User: How does this nanobody sit on its target, a MarR family transcriptional regulator from Natronoarchaeaceae?

Target: MQDDRIALGLDLLRSLEHDELSVADAVDRLETVSTHPAVTREILDTAEKRGIIERKDGIIRPKHSEFVSYESQVVQKDGEFECQRCGAGLSTGHFIKYDAGELGPFGSSCIRKVTGRD

Starting nanobody: EVQLVESGGGVVQPGGSLRLSCAASGSIFNILLFAWYRQAPGKQRELVALIFSRGRTKSADSVKGRFTISRVNAKDTVYLQMNSLRPEDTALYYCYMYDSSGYELRDYWGQGTLVTVSS

Computed backbone of the complex, before any changes:
């Protein structure tokens, strides 16, 4: 059990800006936290139990508005990275600082998709 | 009922190649990923490779550069190309599918196909 993975996944879900998203789209974002289906399922189940999300008819509705502040929570680092969401090569990685830990690296378009900001 | 049917296992010499196939059928809704796992006698089942719905892949370190997972998006079929096989790759190889069905995330396992690598 990766307890820091669960906590990080809950932080991700608290920060989602989507009005709603499908379960498949929620899993897409959670796969940036963990690639293990049992872990992504546990994150969703825990989040629902704690009221972080509502789940109805295959639709996830975030219930928290702890949106990522790009000025204070996103760190850019130069280097050689692979995007945590899509696997593309990056010369600059974007990392999100949550209370539970750091998530990333992402390219500029994937960080927006993960957070629900476009 | 969803069924996963593996094929392509067999006996091969060290350095040889095999291609495993897994066909999914039944009441499939939205495949989130396919994977191959393996279990050698007396050992725990371990992940070999994953392929996500958008085509991103991940492989265990022990098989990187030797095994390639792939799928055809228009078909519910996943493949594992195994090259440069070693005796330690001997195992029962299981197909795994993770599927979204309304509220539920469901996983499915195949029966397994045996790969034996020996001279």
């Amino acid at each position: 059990m990766q307890d820091d993975r669960i906590a990080l996944g809950l932080d991700l879900l608290r920060s989602l800006e989507h009005d709603e998203l499908s379960v498949a789209d929620a899993v897409d974002r959670l796969e940036t936290v963990s690639t293990h289906p049992a872990v992504t399922r546990e994150i969703l189940d825990t989040a629902e139990k704690r009221g972080i999300i509502e789940r109805k008819d295959g639709i996830i509705r975030p219930k928290h508005s702890e949106f990522v502040s790009y000025e204070s929570q996103v760190v850019q680092k130069d280097g050689e990275f692979e995007c945590q969401r899509c696997g593309a090569g990056l010369s600059t990685g974007h990392f999100i600082k949550y209370d539970a830990g750091e998530l990333g690296p992402f390219g500029s378009s994937c960080i927006r998709k993960v957070t629900g900001r476009d | 009922e969803v069924q996963l049917v593996e094929s392509g296992g067999g006996v091969v010499q060290p350095g040889g190649s095999l291609r495993l196939s897994c066909a999914a059928s039944g009441s499939i809704f939205n495949i989130l990923l396919f994977a191959w796992y393996r279990q050698a006698p007396g050992k725990q089942r371990e992940l070999v490779a994953l392929i996500f719905s958008r085509g991103r892949t991940k492989s265990a370190d022990s098989v990187k550069g030797r095994f390639t997972i792939s799928r055809v998006n228009a078909k519910d079929t996943v493949y594992l190309q195994m090259n440069s096989l070693r005796p330690e790759d001997t195992a029962l190889y299981y197909c795994y599918m993770y599927d979204s069905s309304g509220y539920e995330l469901r996983d499915y396992w195949g029966q397994g196909t045996l790969v034996t690598v020996s001279s």

Reply: It has no reliable placement on the target. All structures and outcomes here are predicted rather than measured. Numbering runs sequentially along each chain, with no antibody scheme. Each mutant is built on and compared with the baseline, the best design so far.

User: What does F52S do? The binder's Phe52, in CDR2, has no known partner.

Reply: It ranks worse. The binder remains unplaced, so contacts cannot explain why.

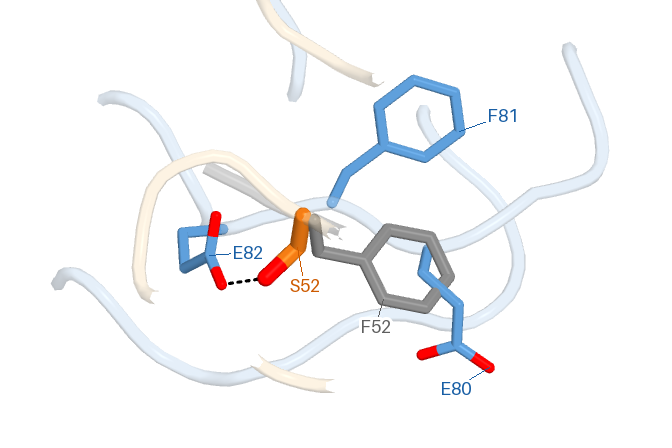
F52S near target Glu80, Phe81 and Glu82, with the old binder overlaid on the new pose; close-ups show old side chains gray, new ones orange and target residues blue. Here and below, any dashes link polar atoms that lie close in one sampled model; the text counts only contacts that most of the models share.

User: What about L32N, R54N, Y98R and Y103F together, spanning all three CDRs?

Reply: The combination is computed to be unfavorable. With no dependable pose before or after, no single replacement can be blamed.

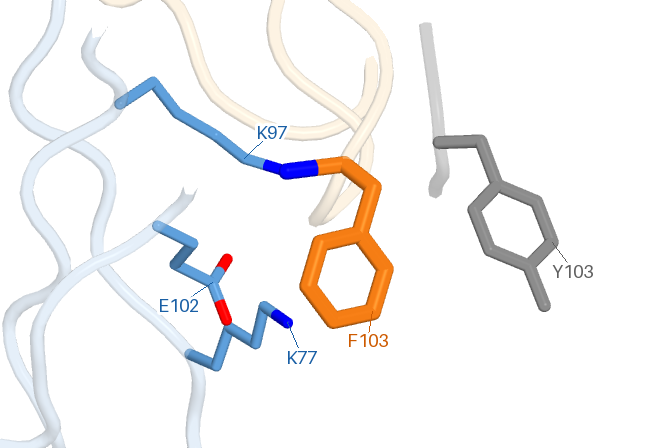
Y103F near target Lys77, Lys97 and Glu102, with the old binder overlaid on the new pose.

User: And R56N, removing a positive charge from CDR2?

Reply: This mutant ranks worse, and its position is too uncertain to suggest a reason.

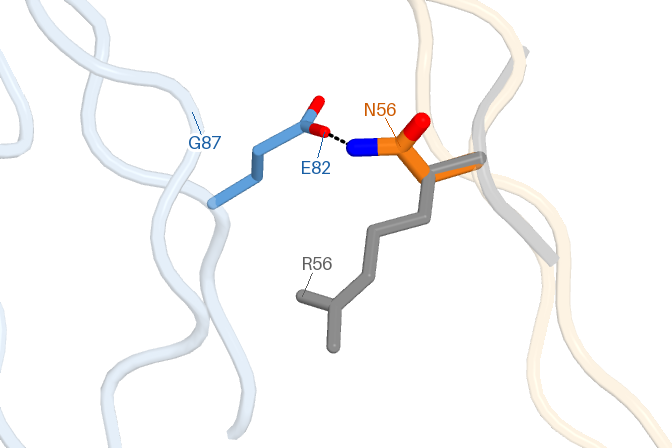
R56N near target Glu82 and Gly87, with the old binder overlaid on the new pose.

User: How do L32I in CDR1 and Y98A, L105Q and R106K in CDR3 fare together?

Reply: They rank worse and leave the pose unresolved. The starting design remains the baseline.

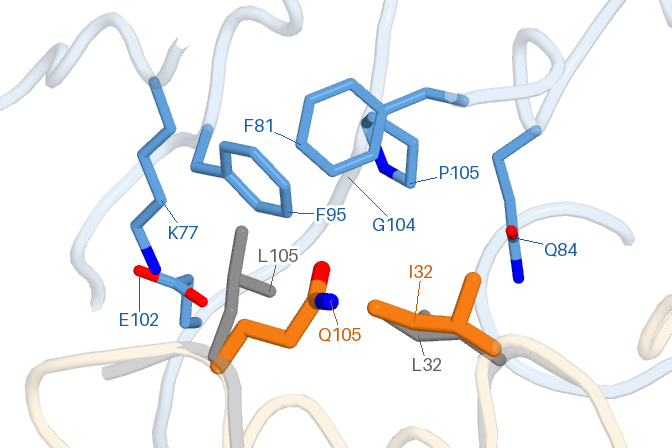
L105Q and L32I near target Phe81, Phe95 and Pro105, with the old binder overlaid on the new pose.

User: Y103D swaps a CDR3 aromatic, with no established contacts, for a short acid. What happens?

Reply: It ranks far better and becomes the baseline, now with a defined pose. Asp103 lies against the target's Arg55 and Lys56, hydrogen-bonds through its own backbone to Arg55, and bonds to the backbone of target Asp57 and Gly58. A short carboxylate suits the exposed backbone NH groups of a turn, so it probably anchors CDR3 as a bulky tyrosine cannot.

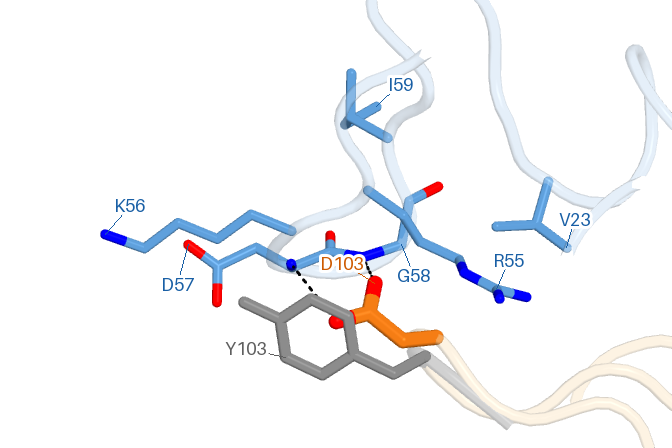
Y103D with target Arg55, Lys56, Asp57 and Gly58.

User: What about R54Y? In this pose, CDR2's Arg54 forms salt bridges with target Asp28 and Glu31. It also rests against target Arg85, despite their like charges, and hydrogen-bonds to its backbone.

Reply: The replacement is computed to be unfavorable. Tyr54 hydrogen-bonds to target Asp25 and touches Asp28, but a neutral ring probably cannot make up for the charge pairing with this acidic helix.

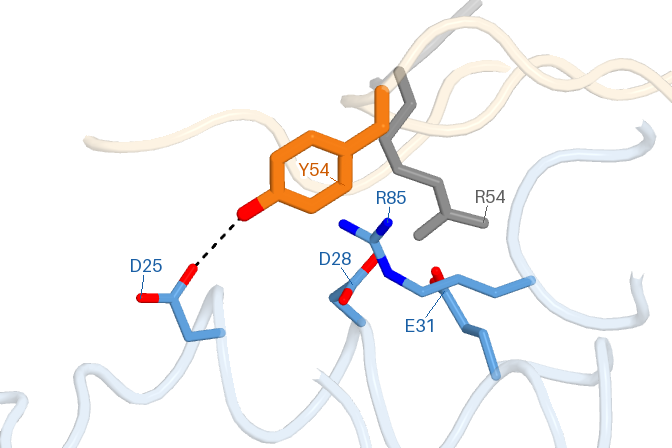
R54Y with target Asp25, Asp28, Glu31 and Arg85.

User: Consider R56L, Y96F, Y98L and S100R. Arg56 bonds to the target's Gln84 backbone and touches its Cys86 and Gly87. Tyr96 and Tyr98 lie against target Pro37, with Tyr98 also bonding to that backbone and to Thr40. Ser100 grazes target Val23 and Ala24.

Reply: The mutant ranks far worse and loses its defined pose. Altering both tyrosines at the proline could matter, but these replacements cannot be separated.

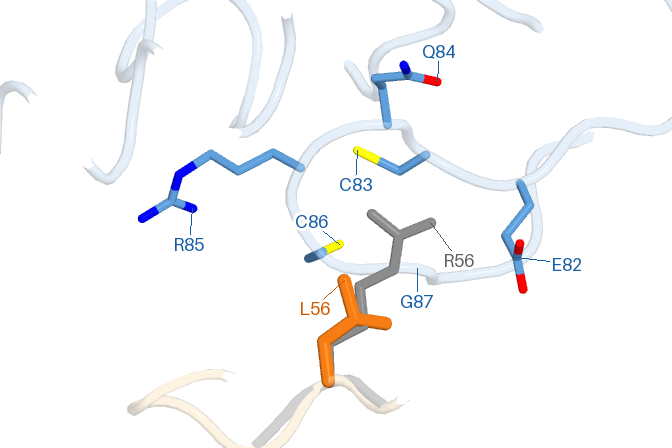
R56L near target Gln84, Cys86 and Gly87, with the mutant overlaid on the baseline's pose.

User: And Y98T alone, at the tyrosine contacting target Pro37 and Thr40?

Reply: It is computed to be strongly unfavorable, and the placement becomes unreliable. Threonine keeps a hydroxyl but lacks the reach and the ring. Aromatic faces stack well against proline, which may be what this position needs.

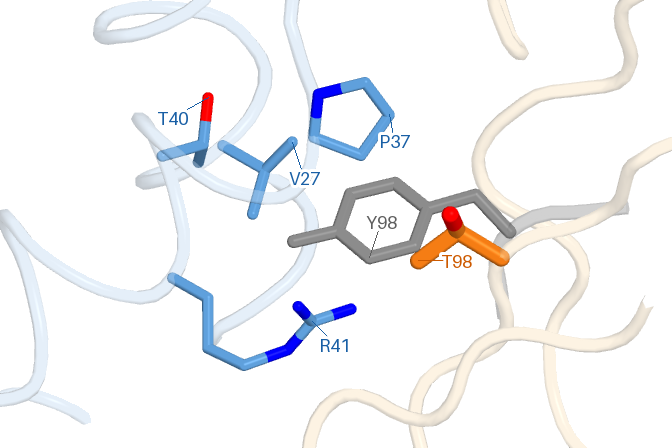
Y98T with target Val27, Pro37, Thr40 and Arg41.

User: What of L32W, L33F, R56A and D103G? Leu32 touches target Ala24 and Val27, Leu33 touches target Pro37, Arg56 meets the target's Gln84 loop, and Asp103 holds its Asp57 turn.

Reply: Together they rank far worse, with no settled pose. Losing the aspartate anchor is a plausible cause, though crowding from the larger CDR1 residues could also contribute.

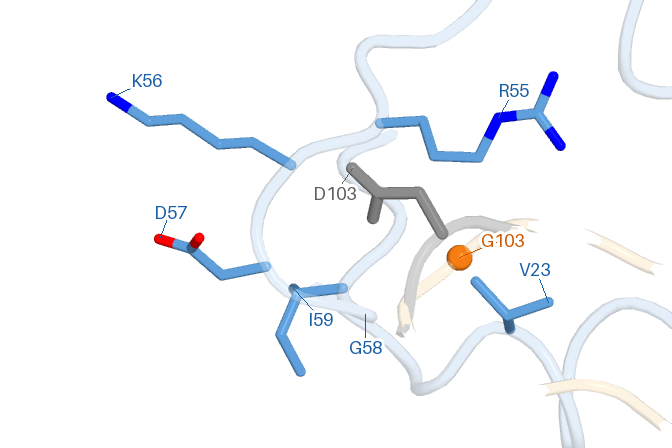
D103G near target Arg55, Asp57 and Gly58, with the mutant overlaid on the baseline's pose.

User: How about N30T, R54K, R56H and D107Y? Asn30 brushes target Ala24, Arg54 pairs with target Asp28 and Glu31, Arg56 meets the Gln84 loop, and CDR3's Asp107 forms a salt bridge with target Arg41.

Reply: This set ranks far worse, and the binder can no longer be placed reliably. Tyrosine cannot keep the Arg41 salt bridge, and lysine offers fewer hydrogen bonds than arginine, but neither effect is isolated.

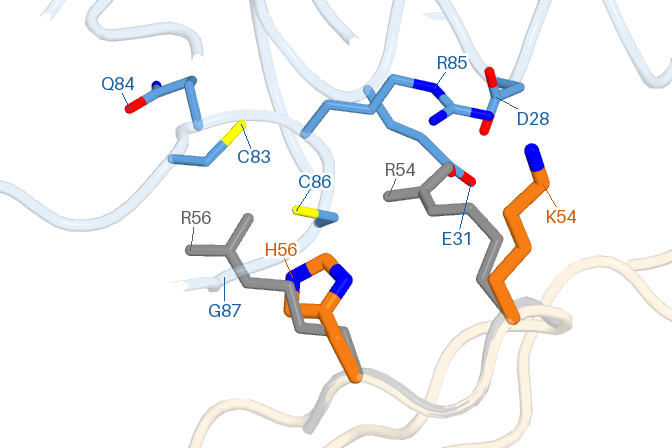
R56H and R54K near target Asp28, Glu31, Arg85 and Cys86, with the mutant overlaid on the baseline's pose.

User: What does R54W do to the arginine's site beside target Asp28, Glu31 and Arg85?

Reply: It is computed to be strongly unfavorable. Trp54 rests against target Ala24 and Asp28 without salt bridges. Elsewhere, Phe52 leaves target Thr35, and the hydrogen bonds from Arg56 to target Gln84 and Leu105 to target Arg41 disappear. As with tyrosine, the lost charge probably matters, and the greater bulk may displace the binder.

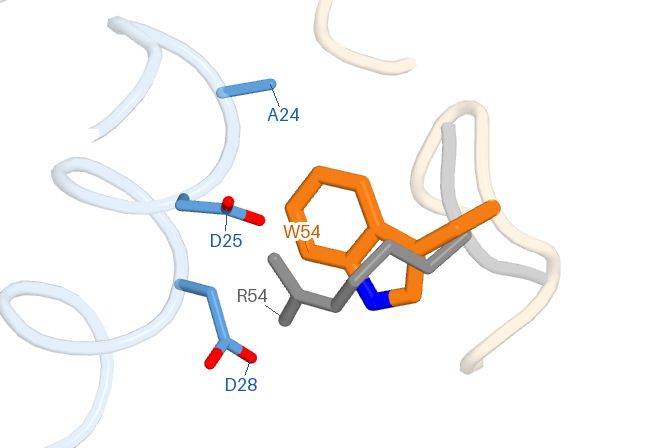
R54W near target Ala24, Asp25 and Asp28, with the old binder overlaid on the new pose.

User: Take F52K, K58Y, Y98I and R106P. Phe52 lies against target Glu31 and Thr35, and Tyr98 against target Pro37. Lys58 and Arg106 only skim target Thr35 and Arg41, respectively.

Reply: The mutant ranks far worse and has no trustworthy pose. Removing the ring at 98 echoes Y98T, although a proline could also distort CDR3.

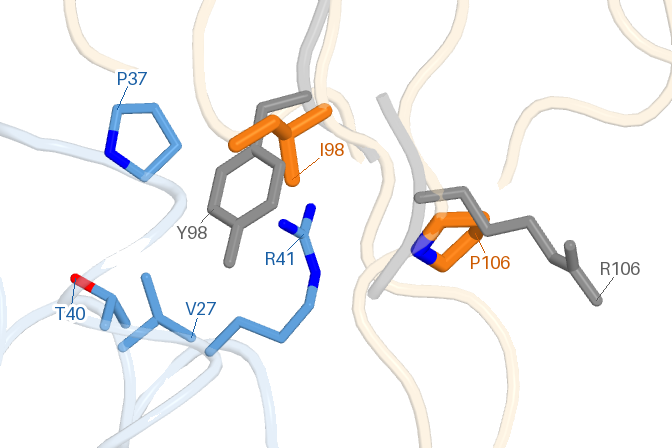
Y98I and R106P with target Val27, Pro37, Thr40 and Arg41.

User: What about R56L by itself, at the arginine that bonds to target Gln84 and touches Cys86 and Gly87?

Reply: It ranks better and joins Y103D in the baseline. Leu56 touches only target Cys86, so the hydrogen bond appears dispensable. A nonpolar side chain may suit the cysteine, and it removes a positive charge near target Arg85. The earlier loss in a group containing R56L therefore probably involved its companions.

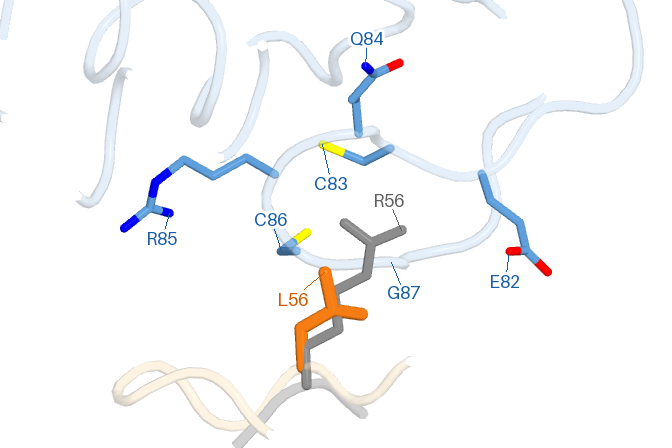
R56L with target Gln84, Arg85, Cys86 and Gly87.

User: How do L33I, L56F, Y98F and S100I fare? Leu33 and Tyr98 contact target Pro37, Leu56 touches target Cys86, and Ser100 grazes target Val23 and Ala24.

Reply: They are computed to be strongly unfavorable together. Ile33 and Phe98 keep the proline contact, Phe98 adds target Arg41, Phe56 covers target Arg85 through Gly87, and Ile100 meets target Val23. Binder Leu50 also reaches target Thr35, but Phe52 leaves it and Arg54 stops resting on target Arg85. Asp103 loses its backbone bond to target Arg55 and approaches the like-charged Asp57. That disturbed anchor may outweigh the added packing, though the responsible replacement is unclear.

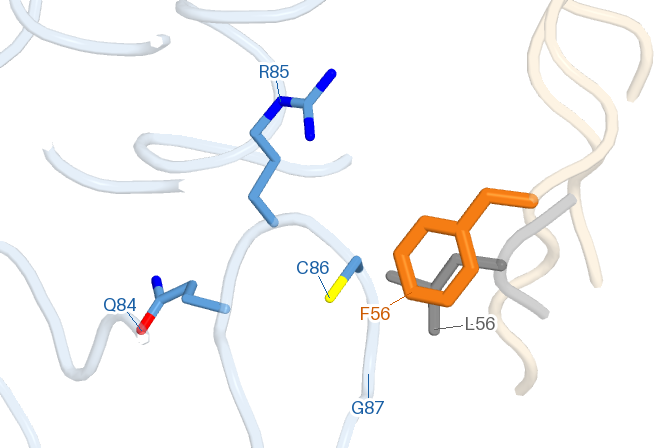
L56F with target Gln84, Arg85, Cys86 and Gly87.

User: And N30T alone, where CDR1's Asn30 brushes target Ala24?

Reply: It ranks about the same and is not kept. Thr30 makes the same glancing contact, suggesting a peripheral position.

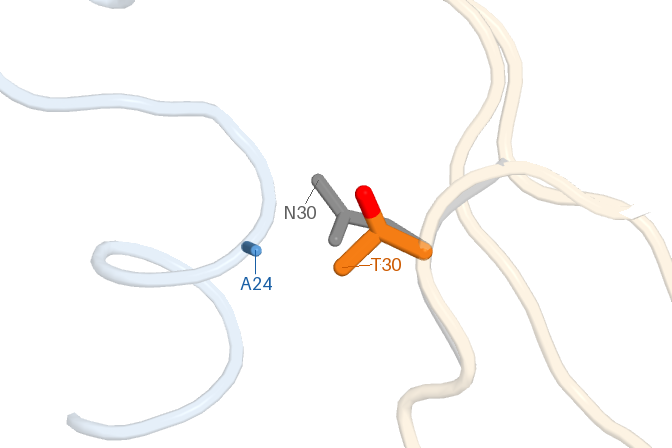
N30T with target Ala24.

User: What about L33M, L56Y, K58L and Y98F? Leu33 touches target Pro37, Leu56 target Cys86, and Lys58 now rests on target Thr35. Tyr98 lies against Pro37, bonding to its backbone and to Thr40.

Reply: This combination ranks better, and all four enter the baseline. Met33 and Phe98 stay against target Pro37, Tyr56 spreads over target Arg85, Cys86 and Gly87, and Leu58 keeps target Thr35. Broader loop coverage and a nonpolar neighbor for the threonine may help, but no replacement earns individual credit. The hydroxyl at 98 appears dispensable here.

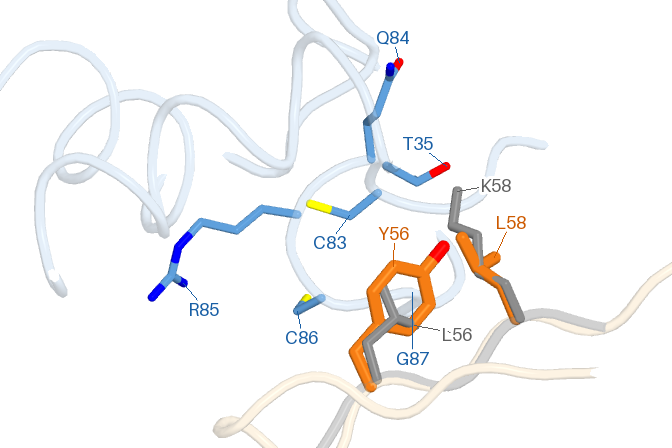
L56Y and K58L with target Thr35, Arg85, Cys86 and Gly87.

User: What does F52L do, given that Phe52 lies against target Glu31 and Thr35?

Reply: The ranking is essentially unchanged, so Phe52 stays. Leu52 keeps Glu31 but not Thr35, and Tyr56 loses its contact with target Arg85. A smaller hydrophobic residue seems adequate, perhaps because Leu58 also covers the threonine.

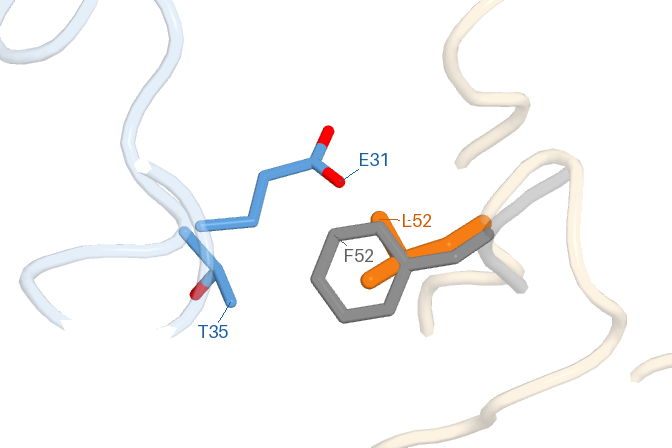
F52L with target Glu31 and Thr35.

User: And L32F, where Leu32 rests on target Ala24 and Val27?

Reply: It ranks far worse. Phe32 holds no stable target contact, and Asp103 loses a bond the baseline makes to the target's Lys56 backbone while coming against Asp57. The ring is probably too large for this helix surface and shifts the binder.

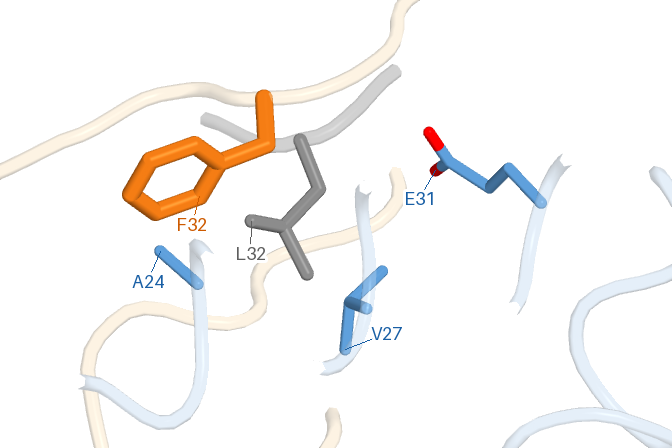
L32F with target Ala24, Val27 and Glu31.

User: Which design is best overall?

Reply: The one carrying L33M, R56Y, K58L, Y98F and Y103D ranks far better than the start and has a confidently predicted interface: EVQLVESGGGVVQPGGSLRLSCAASGSIFNILMFAWYRQAPGKQRELVALIFSRGYTLSADSVKGRFTISRVNAKDTVYLQMNSLRPEDTALYYCYMFDSSGDELRDYWGQGTLVTVSS

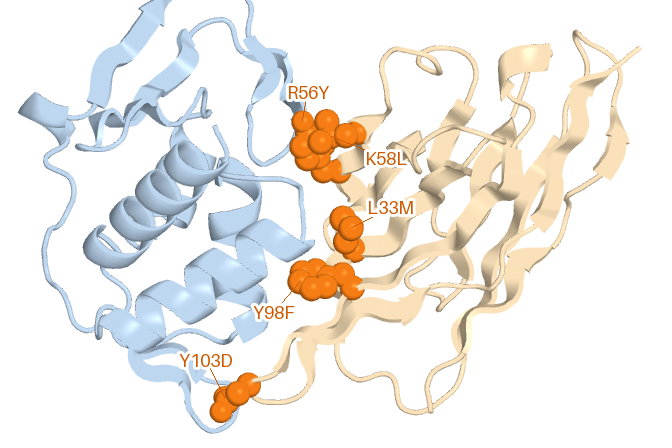
The final complex, with the target pale blue, the binder pale orange and side chains that differ from the start as orange spheres.

User: What does this target want from a binder?

Reply: Above all, the predictions favor aspartate at binder position 103, bonding to the target's backbone from Lys56 through Gly58. They favor arginine at 54 facing target Asp28, and an aromatic ring at 98 against target Pro37, flanked by Met33 and Tyr96. Leucine at 32 suits target Ala24 and Val27.

Position 56 favors an uncharged side chain that packs against target Cys86, either leucine or, within the best combination, tyrosine. Position 52 accepts phenylalanine or leucine, and Leu58 covers target Thr35. In CDR3, Leu105 lies against target Val23, Val27 and Arg41, and Asp107 pairs with that arginine, though neither is tested alone.

The predictions argue against aromatics at 54, a bulky ring at 32, a small residue at 98, and added packing that comes at the expense of the Asp103 anchor.